The target is L-rhamnose mutarotase from Rhodobacterales, an enzyme that interconverts the α and β forms of rhamnose. The site spans a helix, neighbouring strands and a proline-rich loop leading into another helix.

Target sequence: MIRRAWAMQLKPGCEAAYKAAHDAIWPEMLALMQQSGVMRFDIFRHGLTLFAVQDRIGAPPDAPPDPVMRRWWAHMAPLMETHPDNRPIQTELDLMFRFDASTKDKPHDHSQF

The binder is a 126-residue nanobody with this starting sequence: QVQLQESGGGLVQPGSSLRLSCAASGFTFYLYLMHWVRQAPGKGPEWVSIIFGLGGITNYATSVKGRFSISRDNPSKTLYLQMNSLRPEDSAVYYCARVKLYLDDGDEVKYEIDYRGQGTQVTVSS

Predicted starting complex, target first:
Amino acid sequence: MIRRAWAMQLKPGCEAAYKAAHDAIWPEMLALMQQSGVMRFDIFRHGLTLFAVQDRIGAPPDAPPDPVMRRWWAHMAPLMETHPDNRPIQTELDLMFRFDASTKDKPHDHSQF
Amino acid sequence: QVQLQESGGGLVQPGSSLRLSCAASGFTFYLYLMHWVRQAPGKGPEWVSIIFGLGGITNYATSVKGRFSISRDNPSKTLYLQMNSLRPEDSAVYYCARVKLYLDDGDEVKYEIDYRGQGTQVTVSS
């Protein structure tokens, strides 16, 4: 899996609303994330800065954003700093260290079906 | 109700090409991973290829990589498998399958078929 991390910015006073919106995330958004290849997605907060960490299979789709994604961006845009199309402004983070104590023996292939 | 209908199988000579199609209905097609799975007589099912709902992420079994190509057309709700340079060992019933994936406790990617079609026969022989 490929790991990405990035930072985003909340507007002042929007911390609780941001958390509440994700606690009630639309089922269609969960499906869309998985179909784009996302397997794990965590968002942390310190002050008004959000830190997202995502594990995925493959590269992000090279396609126009899905209508469900555009609706989610519009839903969240009042709470955070965005581009004019409501997409969150993202600052990519470099991986500086990883430790994995996993003892997995062999990679599984798709023949496990 | 979910329906998957495969077509395009047949009897061909080694080195030939075939294109399989799978017509899907009864669900929101682009929100689901799709598989091709094959089963030869007396053998267990063998994973062939997978495509994610948005179509940009694909993978193949090593036995078919470079010869087979999976694709989907989300507007027409159709999954495809282009099979080139066919060999006698490719002879099987080919199934279109709808798939969910998840991570197990060891962070291994796992696939679970929840629906499959009735299959289309591919026979490669002289």
């Amino acid at each position: 899996m490929i790991r990405r991390a990035w930072a985003m910015q909340l507007k002042p006073g929007c911390e609780a609303a941001y958390k509440a919106a994700h606690d009630a995330i639309w089922p269609e958004m969960l499906a869309l994330m998985q179909q784009s290849g996302v397997m794990r997605f965590d968002i942390f907060r310190h002050g008004l800065t959000l830190f997202a960490v995502q594990d995925r299979i493959g590269a992000p789709p090279d396609a126009p954003p899905d209508p469900v994604m555009r609706r989610w961006w519009a839903h969240m845009a009042p709470l955070m700093e965005t581009h004019p199309d409501n997409r969150p402004i993202q600052t990519e983070l470099d991986l500086m260290f990883r430790f994995d104590a996993s003892t997995k023996d062999k990679p599984h292939d798709h023949s496990q079906f | 109700q979910v329906q998957l209908q495969e077509s395009g199988g047949g009897l061909v000579q080694p080195g030939s090409s075939l294109r399989l199609s799978c017509a899907a209905s009864g669900f929101t097609f682009y929100l689901y991973l799709m598989h091709w799975v094959r089963q030869a007589p007396g053998k267990g099912p063998e994973w062939v290829s997978i495509i994610f709902g948005l179509g940009g992420i694909t993978n193949y079994a090593t036995s078919v990589k470079g010869r087979f190509s999976i694709s989907r057309d989300n507007p027409s709700k159709t999954l495809y498998l282009q099979m080139n340079s066919l060999r006698p060992e490719d002879s099987a019933v080919y199934y279109c399958a709808r798939v969910k994936l998840y991570l197990d406790d060891g962070d291994e990617v796992k696939y679970e078929i929840d629906y499959r079609g009735q299959g289309t026969q591919v026979t490669v022989s002289s």

All structures and binding outcomes here are computed predictions, not measurements. Residues are numbered sequentially along each chain, rather than by an antibody scheme.

At the outset, the binder's CDR1 and CDR2 loops gather around target Gln35, while CDR3 reaches target Gln34, Met39 and Arg40. This design is the first running best, and only an improvement displaces it.

## Round 1: p.Leu101Tyr

The p.Leu101Tyr variant is predicted to bind less tightly than the running best. In CDR3, Leu101 rests against target Met39 and hydrogen-bonds through its backbone to target Gln34. With tyrosine, no reliable binding pose emerges, perhaps because the larger ring does not fit.

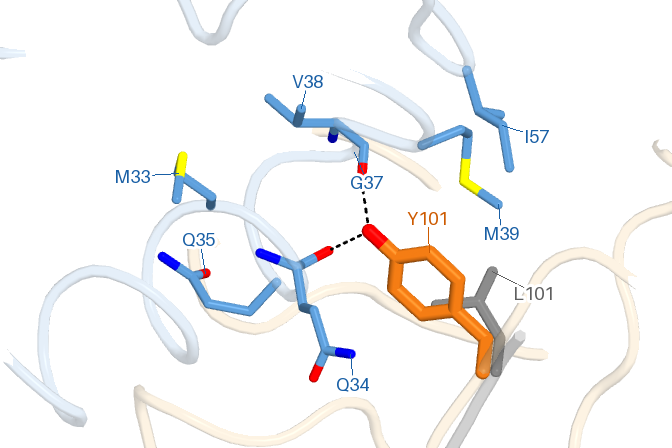
The p.Leu101Tyr replacement, with the old side chain gray, the new one orange, and target residues including Gln34 and Met39 blue. Throughout, dashed lines are the polar contacts of just the one model drawn; the description keeps to bonds found in a majority of the models.

## Round 2: p.Glu108Ile

The p.Glu108Ile change leaves predicted affinity about the same. Glu108 in CDR3 only grazes target Lys104, Lys106 and His108, and isoleucine finds no lasting partner. The nearby opposite charges apparently contribute little, and glutamate stays.

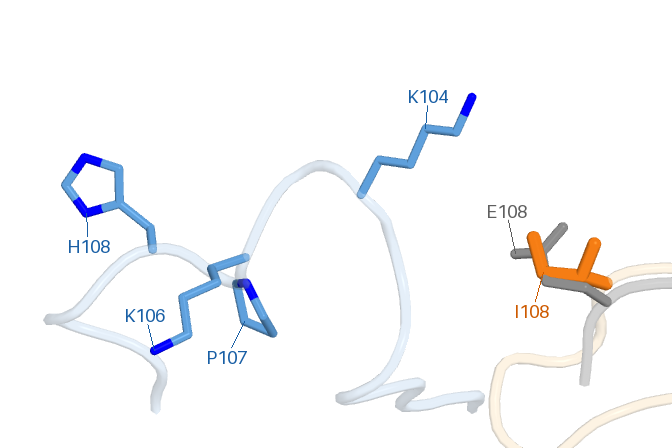
The p.Glu108Ile replacement with target Lys104, Lys106 and His108.

## Round 3: p.Leu33Lys/p.Gly106Ser

Following p.Leu33Lys/p.Gly106Ser, the modelled complex shows impaired binding. Leu33 in CDR1 lies against target Gln35 and makes a backbone hydrogen bond to it, whereas Gly106 in CDR3 has no stable contact. The variant cannot be placed with confidence. A charge beside Gln35 is the likelier cause, but neither replacement is tested alone.

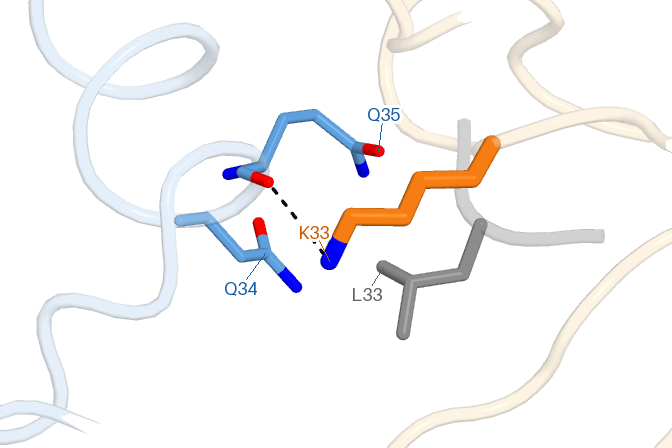
The p.Leu33Lys replacement with target Gln34 and Gln35.

## Round 4: p.Leu31Phe/p.Asp104Glu

The pair p.Leu31Phe/p.Asp104Glu outperforms the running best in predicted binding, and both replacements are carried forward. In CDR1, Phe31 keeps leucine's backbone hydrogen bond to target Gln35, while its packing moves from target Ala31 and Leu32 to Glu28 and Ala31. CDR3 position 104 has no steady partner before or after. The broad ring may cover the helix better, though its effect is not isolated. The gain comes even as binder Tyr30 loses target Asp66 and binder Leu103 loses target Met1.

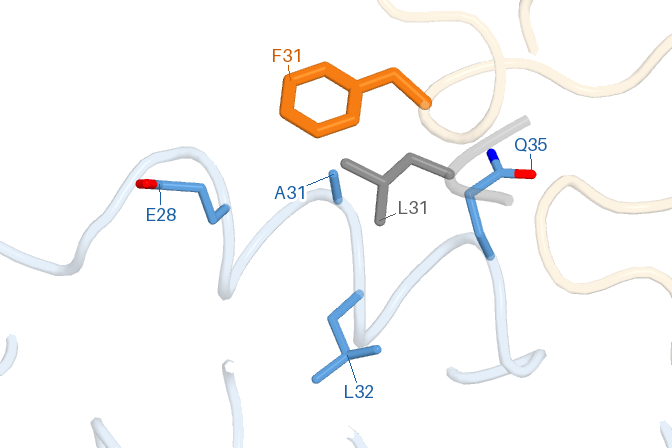
The p.Leu31Phe replacement with target Glu28, Ala31, Leu32 and Gln35.

## Round 5: p.Leu54Tyr

The computed verdict on p.Leu54Tyr is reduced binding. Leu54 in CDR2 sits against target Gln35 and Ser36, and the tyrosine variant has no dependable pose. The ring seems poorly accommodated in this version of the binder.

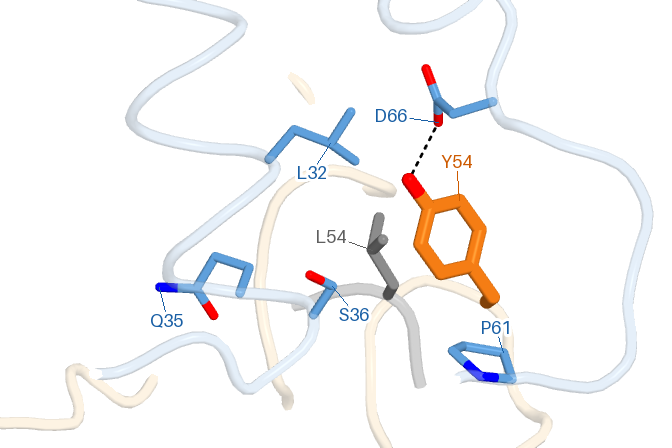
The p.Leu54Tyr replacement with target Leu32, Gln35, Ser36 and Pro61.

## Round 6: p.Tyr32Met

The p.Tyr32Met variant is expected to bind less tightly than the running best. Tyr32 in CDR1 merely brushes target Gln35, yet methionine leaves the binder's placement uncertain. So faint a contact does not explain the loss.

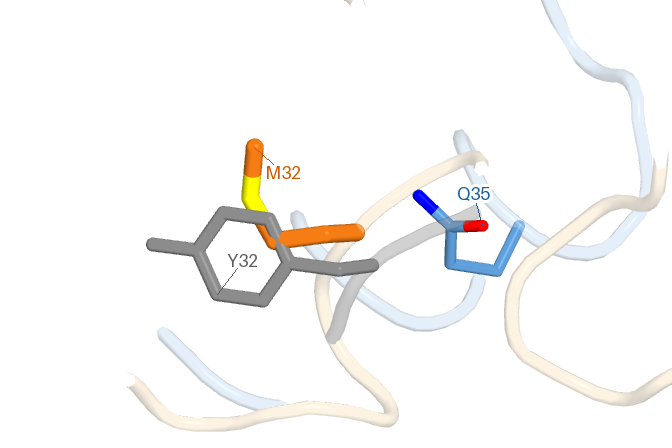
The p.Tyr32Met replacement with target Gln35.

## Round 7: p.Tyr30Arg/p.Tyr32Met

Within CDR1, the p.Tyr30Arg/p.Tyr32Met change increases predicted affinity, making this the running best. Tyr30 only skims target Gln35, but Arg30 lies against target Asp66 and forms a salt bridge with it. Binder position 32 remains marginal, and binder Leu54 gains a backbone-to-backbone hydrogen bond with target Gln35. Because Met32 alone is unfavourable, the gain points to arginine, probably through its charge pairing.

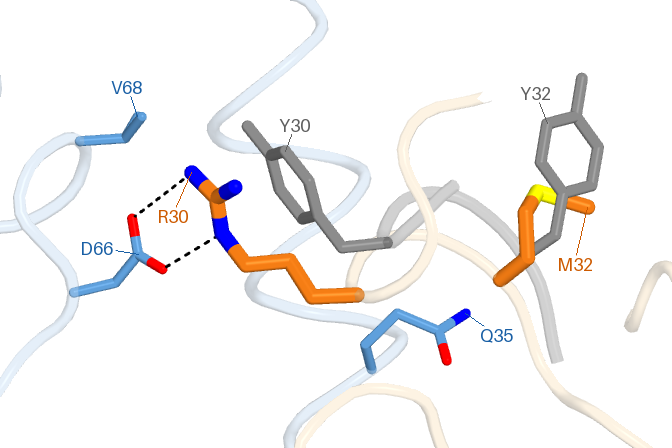
The p.Tyr30Arg/p.Tyr32Met replacements with target Gln35, Asp66 and Val68.

## Round 8: p.Phe31Ser/p.Leu54Thr

The pair p.Phe31Ser/p.Leu54Thr falls far below the running best in predicted binding. Binder Phe31 covers target Glu28, Ala31 and Leu32, while binder Leu54 meets target Leu32, Gln35, Ser36 and Pro61. The smaller, polar replacements yield no credible pose. Lost hydrophobic packing is a plausible reason, though their separate effects are unknown.

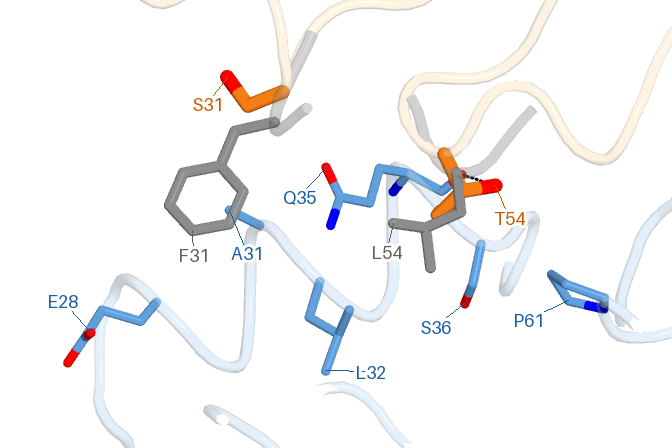
The p.Phe31Ser/p.Leu54Thr replacements with target Glu28, Ala31, Leu32, Gln35, Ser36 and Pro61.

## Round 9: p.Gly106Trp

For p.Gly106Trp, the predicted verdict is essentially unchanged binding. The backbone of binder Gly106 now hydrogen-bonds to target Arg40, and tryptophan preserves that bond without adding contacts. Bulk appears tolerated but unrewarded, so glycine stays.

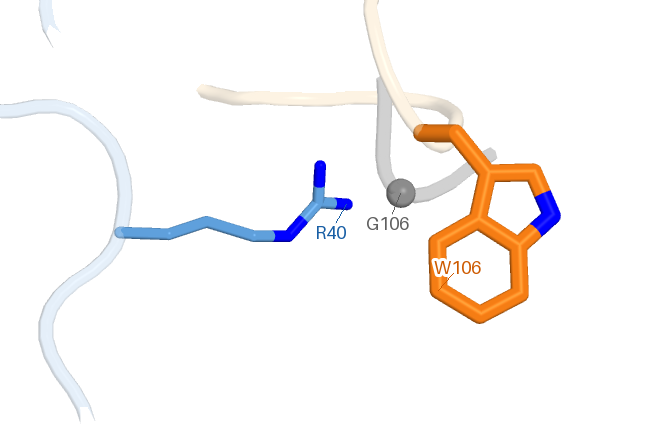
The p.Gly106Trp replacement with target Arg40.

## Round 10: p.Leu101Lys

The p.Leu101Lys variant is modelled as binding less tightly than the running best. Binder Leu101 nestles against target Gln34 and Met39, with a backbone hydrogen bond to the former, and lysine holds none of these contacts. Together with the tyrosine result, this suggests a preference for a medium-sized, nonpolar side chain.

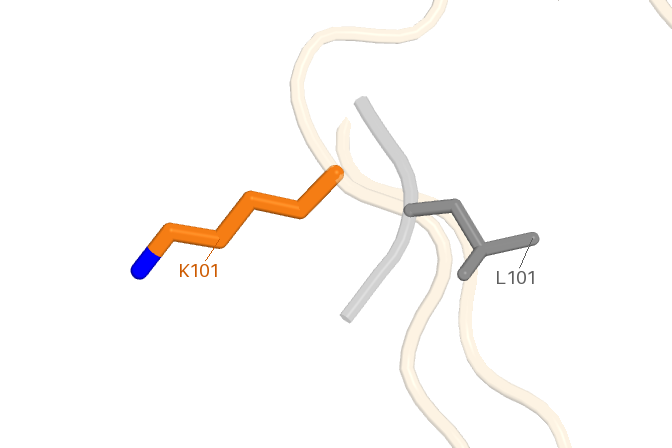
The p.Leu101Lys replacement, with the old binder laid onto the new pose and no target residue close enough to draw.

## Round 11: p.Arg30Gln

The p.Arg30Gln change sharply decreases the binder's predicted affinity. Neutral glutamine loses the salt bridge to target Asp66 and only grazes target Gln35. Binder Leu33 also loses its packing against Gln35, and binder Leu54 its backbone bond there, suggesting that the bridge steadies neighbouring contacts.

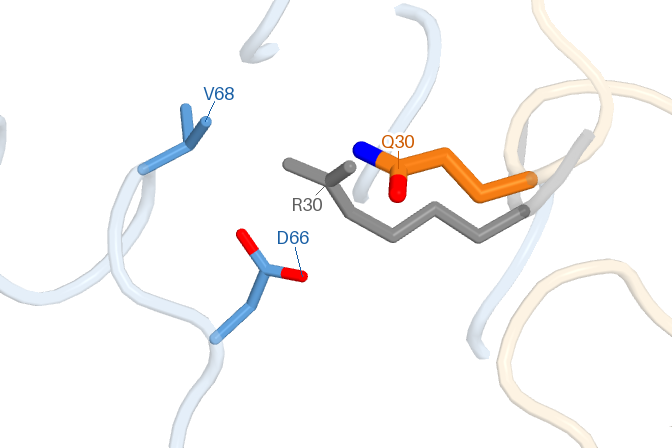
The p.Arg30Gln replacement with target Asp66 and Val68.

## Round 12: p.Phe31Lys/p.Leu101Lys

Following p.Phe31Lys/p.Leu101Lys, computed binding is severely impaired. Charges replace the binder's hydrophobic contacts with the target helix and target Met39, and no trustworthy pose remains. Lys101 alone causes a smaller setback, so exchanging the Phe31 ring for lysine probably adds to the damage.

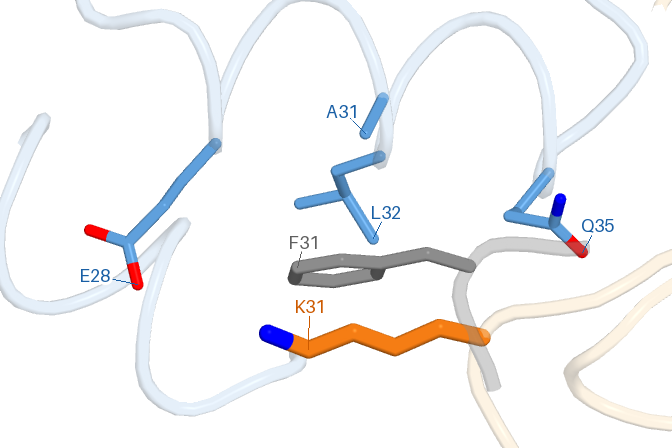
The p.Phe31Lys replacement with target Glu28, Ala31, Leu32 and Gln35.

## Round 13: p.Arg30Glu

The p.Arg30Glu replacement is predicted to underperform the running best by a wide margin. It puts a negative charge where binder Arg30 pairs with target Asp66, and the binder has no convincing placement. Repulsion may contribute, but glutamine also fares badly, so the missing bridge may be reason enough.

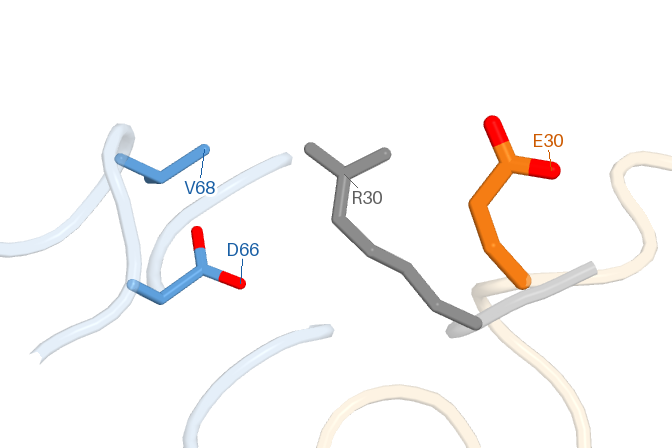
The p.Arg30Glu replacement with target Asp66 and Val68.

## Round 14: p.Asn59Met/p.Leu103His

The modelled verdict on p.Asn59Met/p.Leu103His is reduced binding. In CDR2, Met59 reaches target Ile57, where asparagine has no stable partner. In CDR3, His103 gives up leucine's packing against target Met39 and Arg40, and binder Leu33 also loses its packing against target Gln35. These losses seem to outweigh the new contact, although the replacements are not separated.

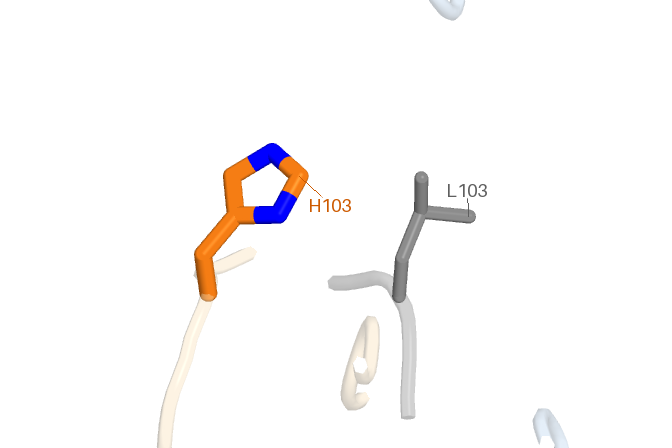
The p.Leu103His replacement, with the old binder laid onto the new pose and no target residue near enough to show.

## Round 15: p.Val109His

The p.Val109His variant is predicted to bind about as tightly as the running best. Val109 in CDR3 lightly touches target Met1, Ile57 and His110. Histidine also brushes target Met39, Ser111 and Gln112, but such glancing contacts appear to add little, and valine stays.

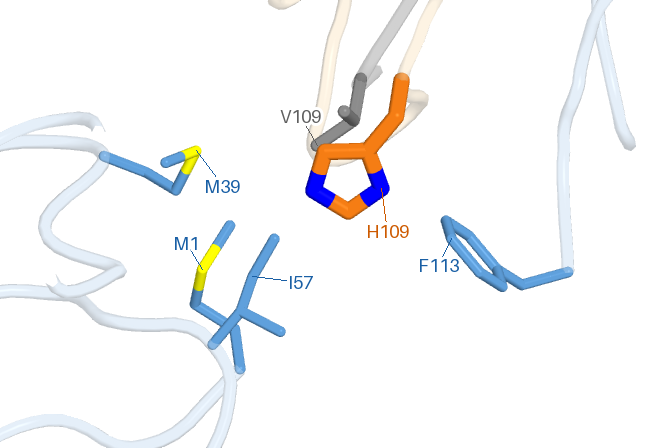
The p.Val109His replacement with target Met1, Met39, Ile57 and Phe113.

## Round 16: p.Leu54Tyr

Within the current binder, p.Leu54Tyr greatly increases predicted affinity and is carried forward. Tyr54 retains leucine's backbone bond with target Gln35 and its packing against Gln35, Ser36 and Pro61. It leaves target Leu32, reaches Ala63 and Met69, and hydrogen-bonds to the backbone of Ala63 and Pro64, which a leucine side chain cannot do.

The pose shifts as well. Binder Phe52 gains target Ile57, and binder Ile57 moves from target Ile57 to Ser36. Binder Leu101 and Tyr111 lose their packing against target Gln34 and Phe113, respectively.

The same replacement is unfavourable in round 5, where the binder differs only in lacking Arg30 and Met32. The salt bridge may position the binder so that tyrosine can reach the target loop. A rejected replacement can thus merit another test once its surroundings change.

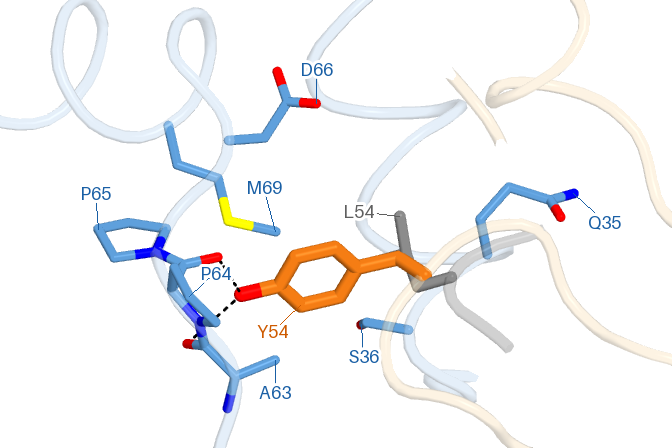
The p.Leu54Tyr replacement with target Gln35, Ser36, Ala63, Pro64 and Met69.

## Round 17: p.Gly53Thr/p.Asp107Gln

Following p.Gly53Thr/p.Asp107Gln, the complex shows much weaker predicted binding. Gly53 in CDR2 hydrogen-bonds through its backbone to target Gln35, while Asp107 in CDR3 only skims target Met1 and Arg40. The variant has no reliable pose. Threonine may crowd Gln35, but an effect of the lost charge cannot be excluded.

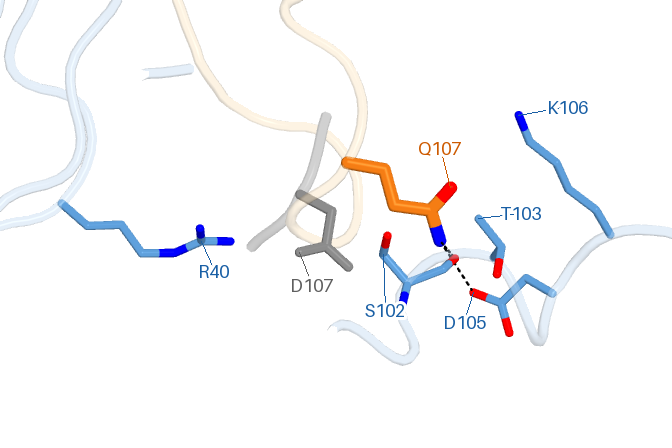
The p.Asp107Gln replacement with target Arg40, Ser102, Thr103, Asp105 and Lys106.

## What the target wants

The overall best is the round 16 design, p.Tyr30Arg/p.Leu31Phe/p.Tyr32Met/p.Leu54Tyr/p.Asp104Glu. It is predicted to bind far better than the start, with a confidently modelled interface.

Final sequence: QVQLQESGGGLVQPGSSLRLSCAASGFTFRFMLMHWVRQAPGKGPEWVSIIFGYGGITNYATSVKGRFSISRDNPSKTLYLQMNSLRPEDSAVYYCARVKLYLEDGDEVKYEIDYRGQGTQVTVSS

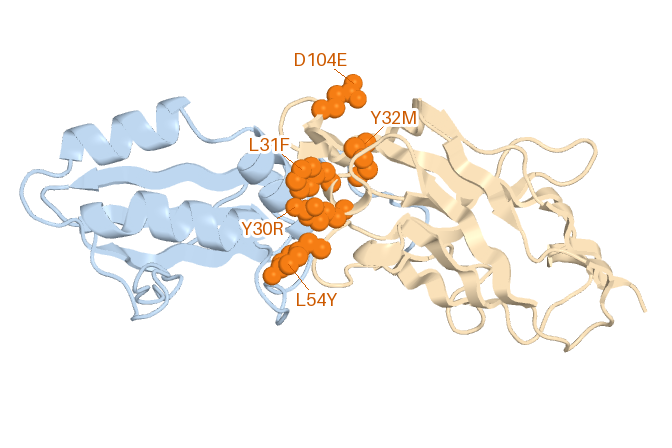
The whole final complex, with the target pale blue, the binder pale orange, and side chains that differ from the start as orange spheres.

The predictions favour a binder that surrounds target Gln35 with backbone hydrogen bonds from positions 31, 33, 53 and 54. Around this core, they favour arginine at 30 to pair with target Asp66, a hydrophobic residue such as phenylalanine at 31 against the helix and, with Arg30 and Met32 present, tyrosine at 54 for the proline-rich loop. Binder Leu33 and Phe52 add packing at Gln35, while binder Leu101 and Leu103 supply nonpolar cover for target Met39.

The predictions disfavour glutamine or glutamate at binder position 30 and lysine or tyrosine at 101. On the weaker evidence of paired replacements, they also discourage polar or charged residues at 31, 33 and 103, and threonine at 53 or 54. The single replacements tried at 106, 108 and 109 offer no expected gain.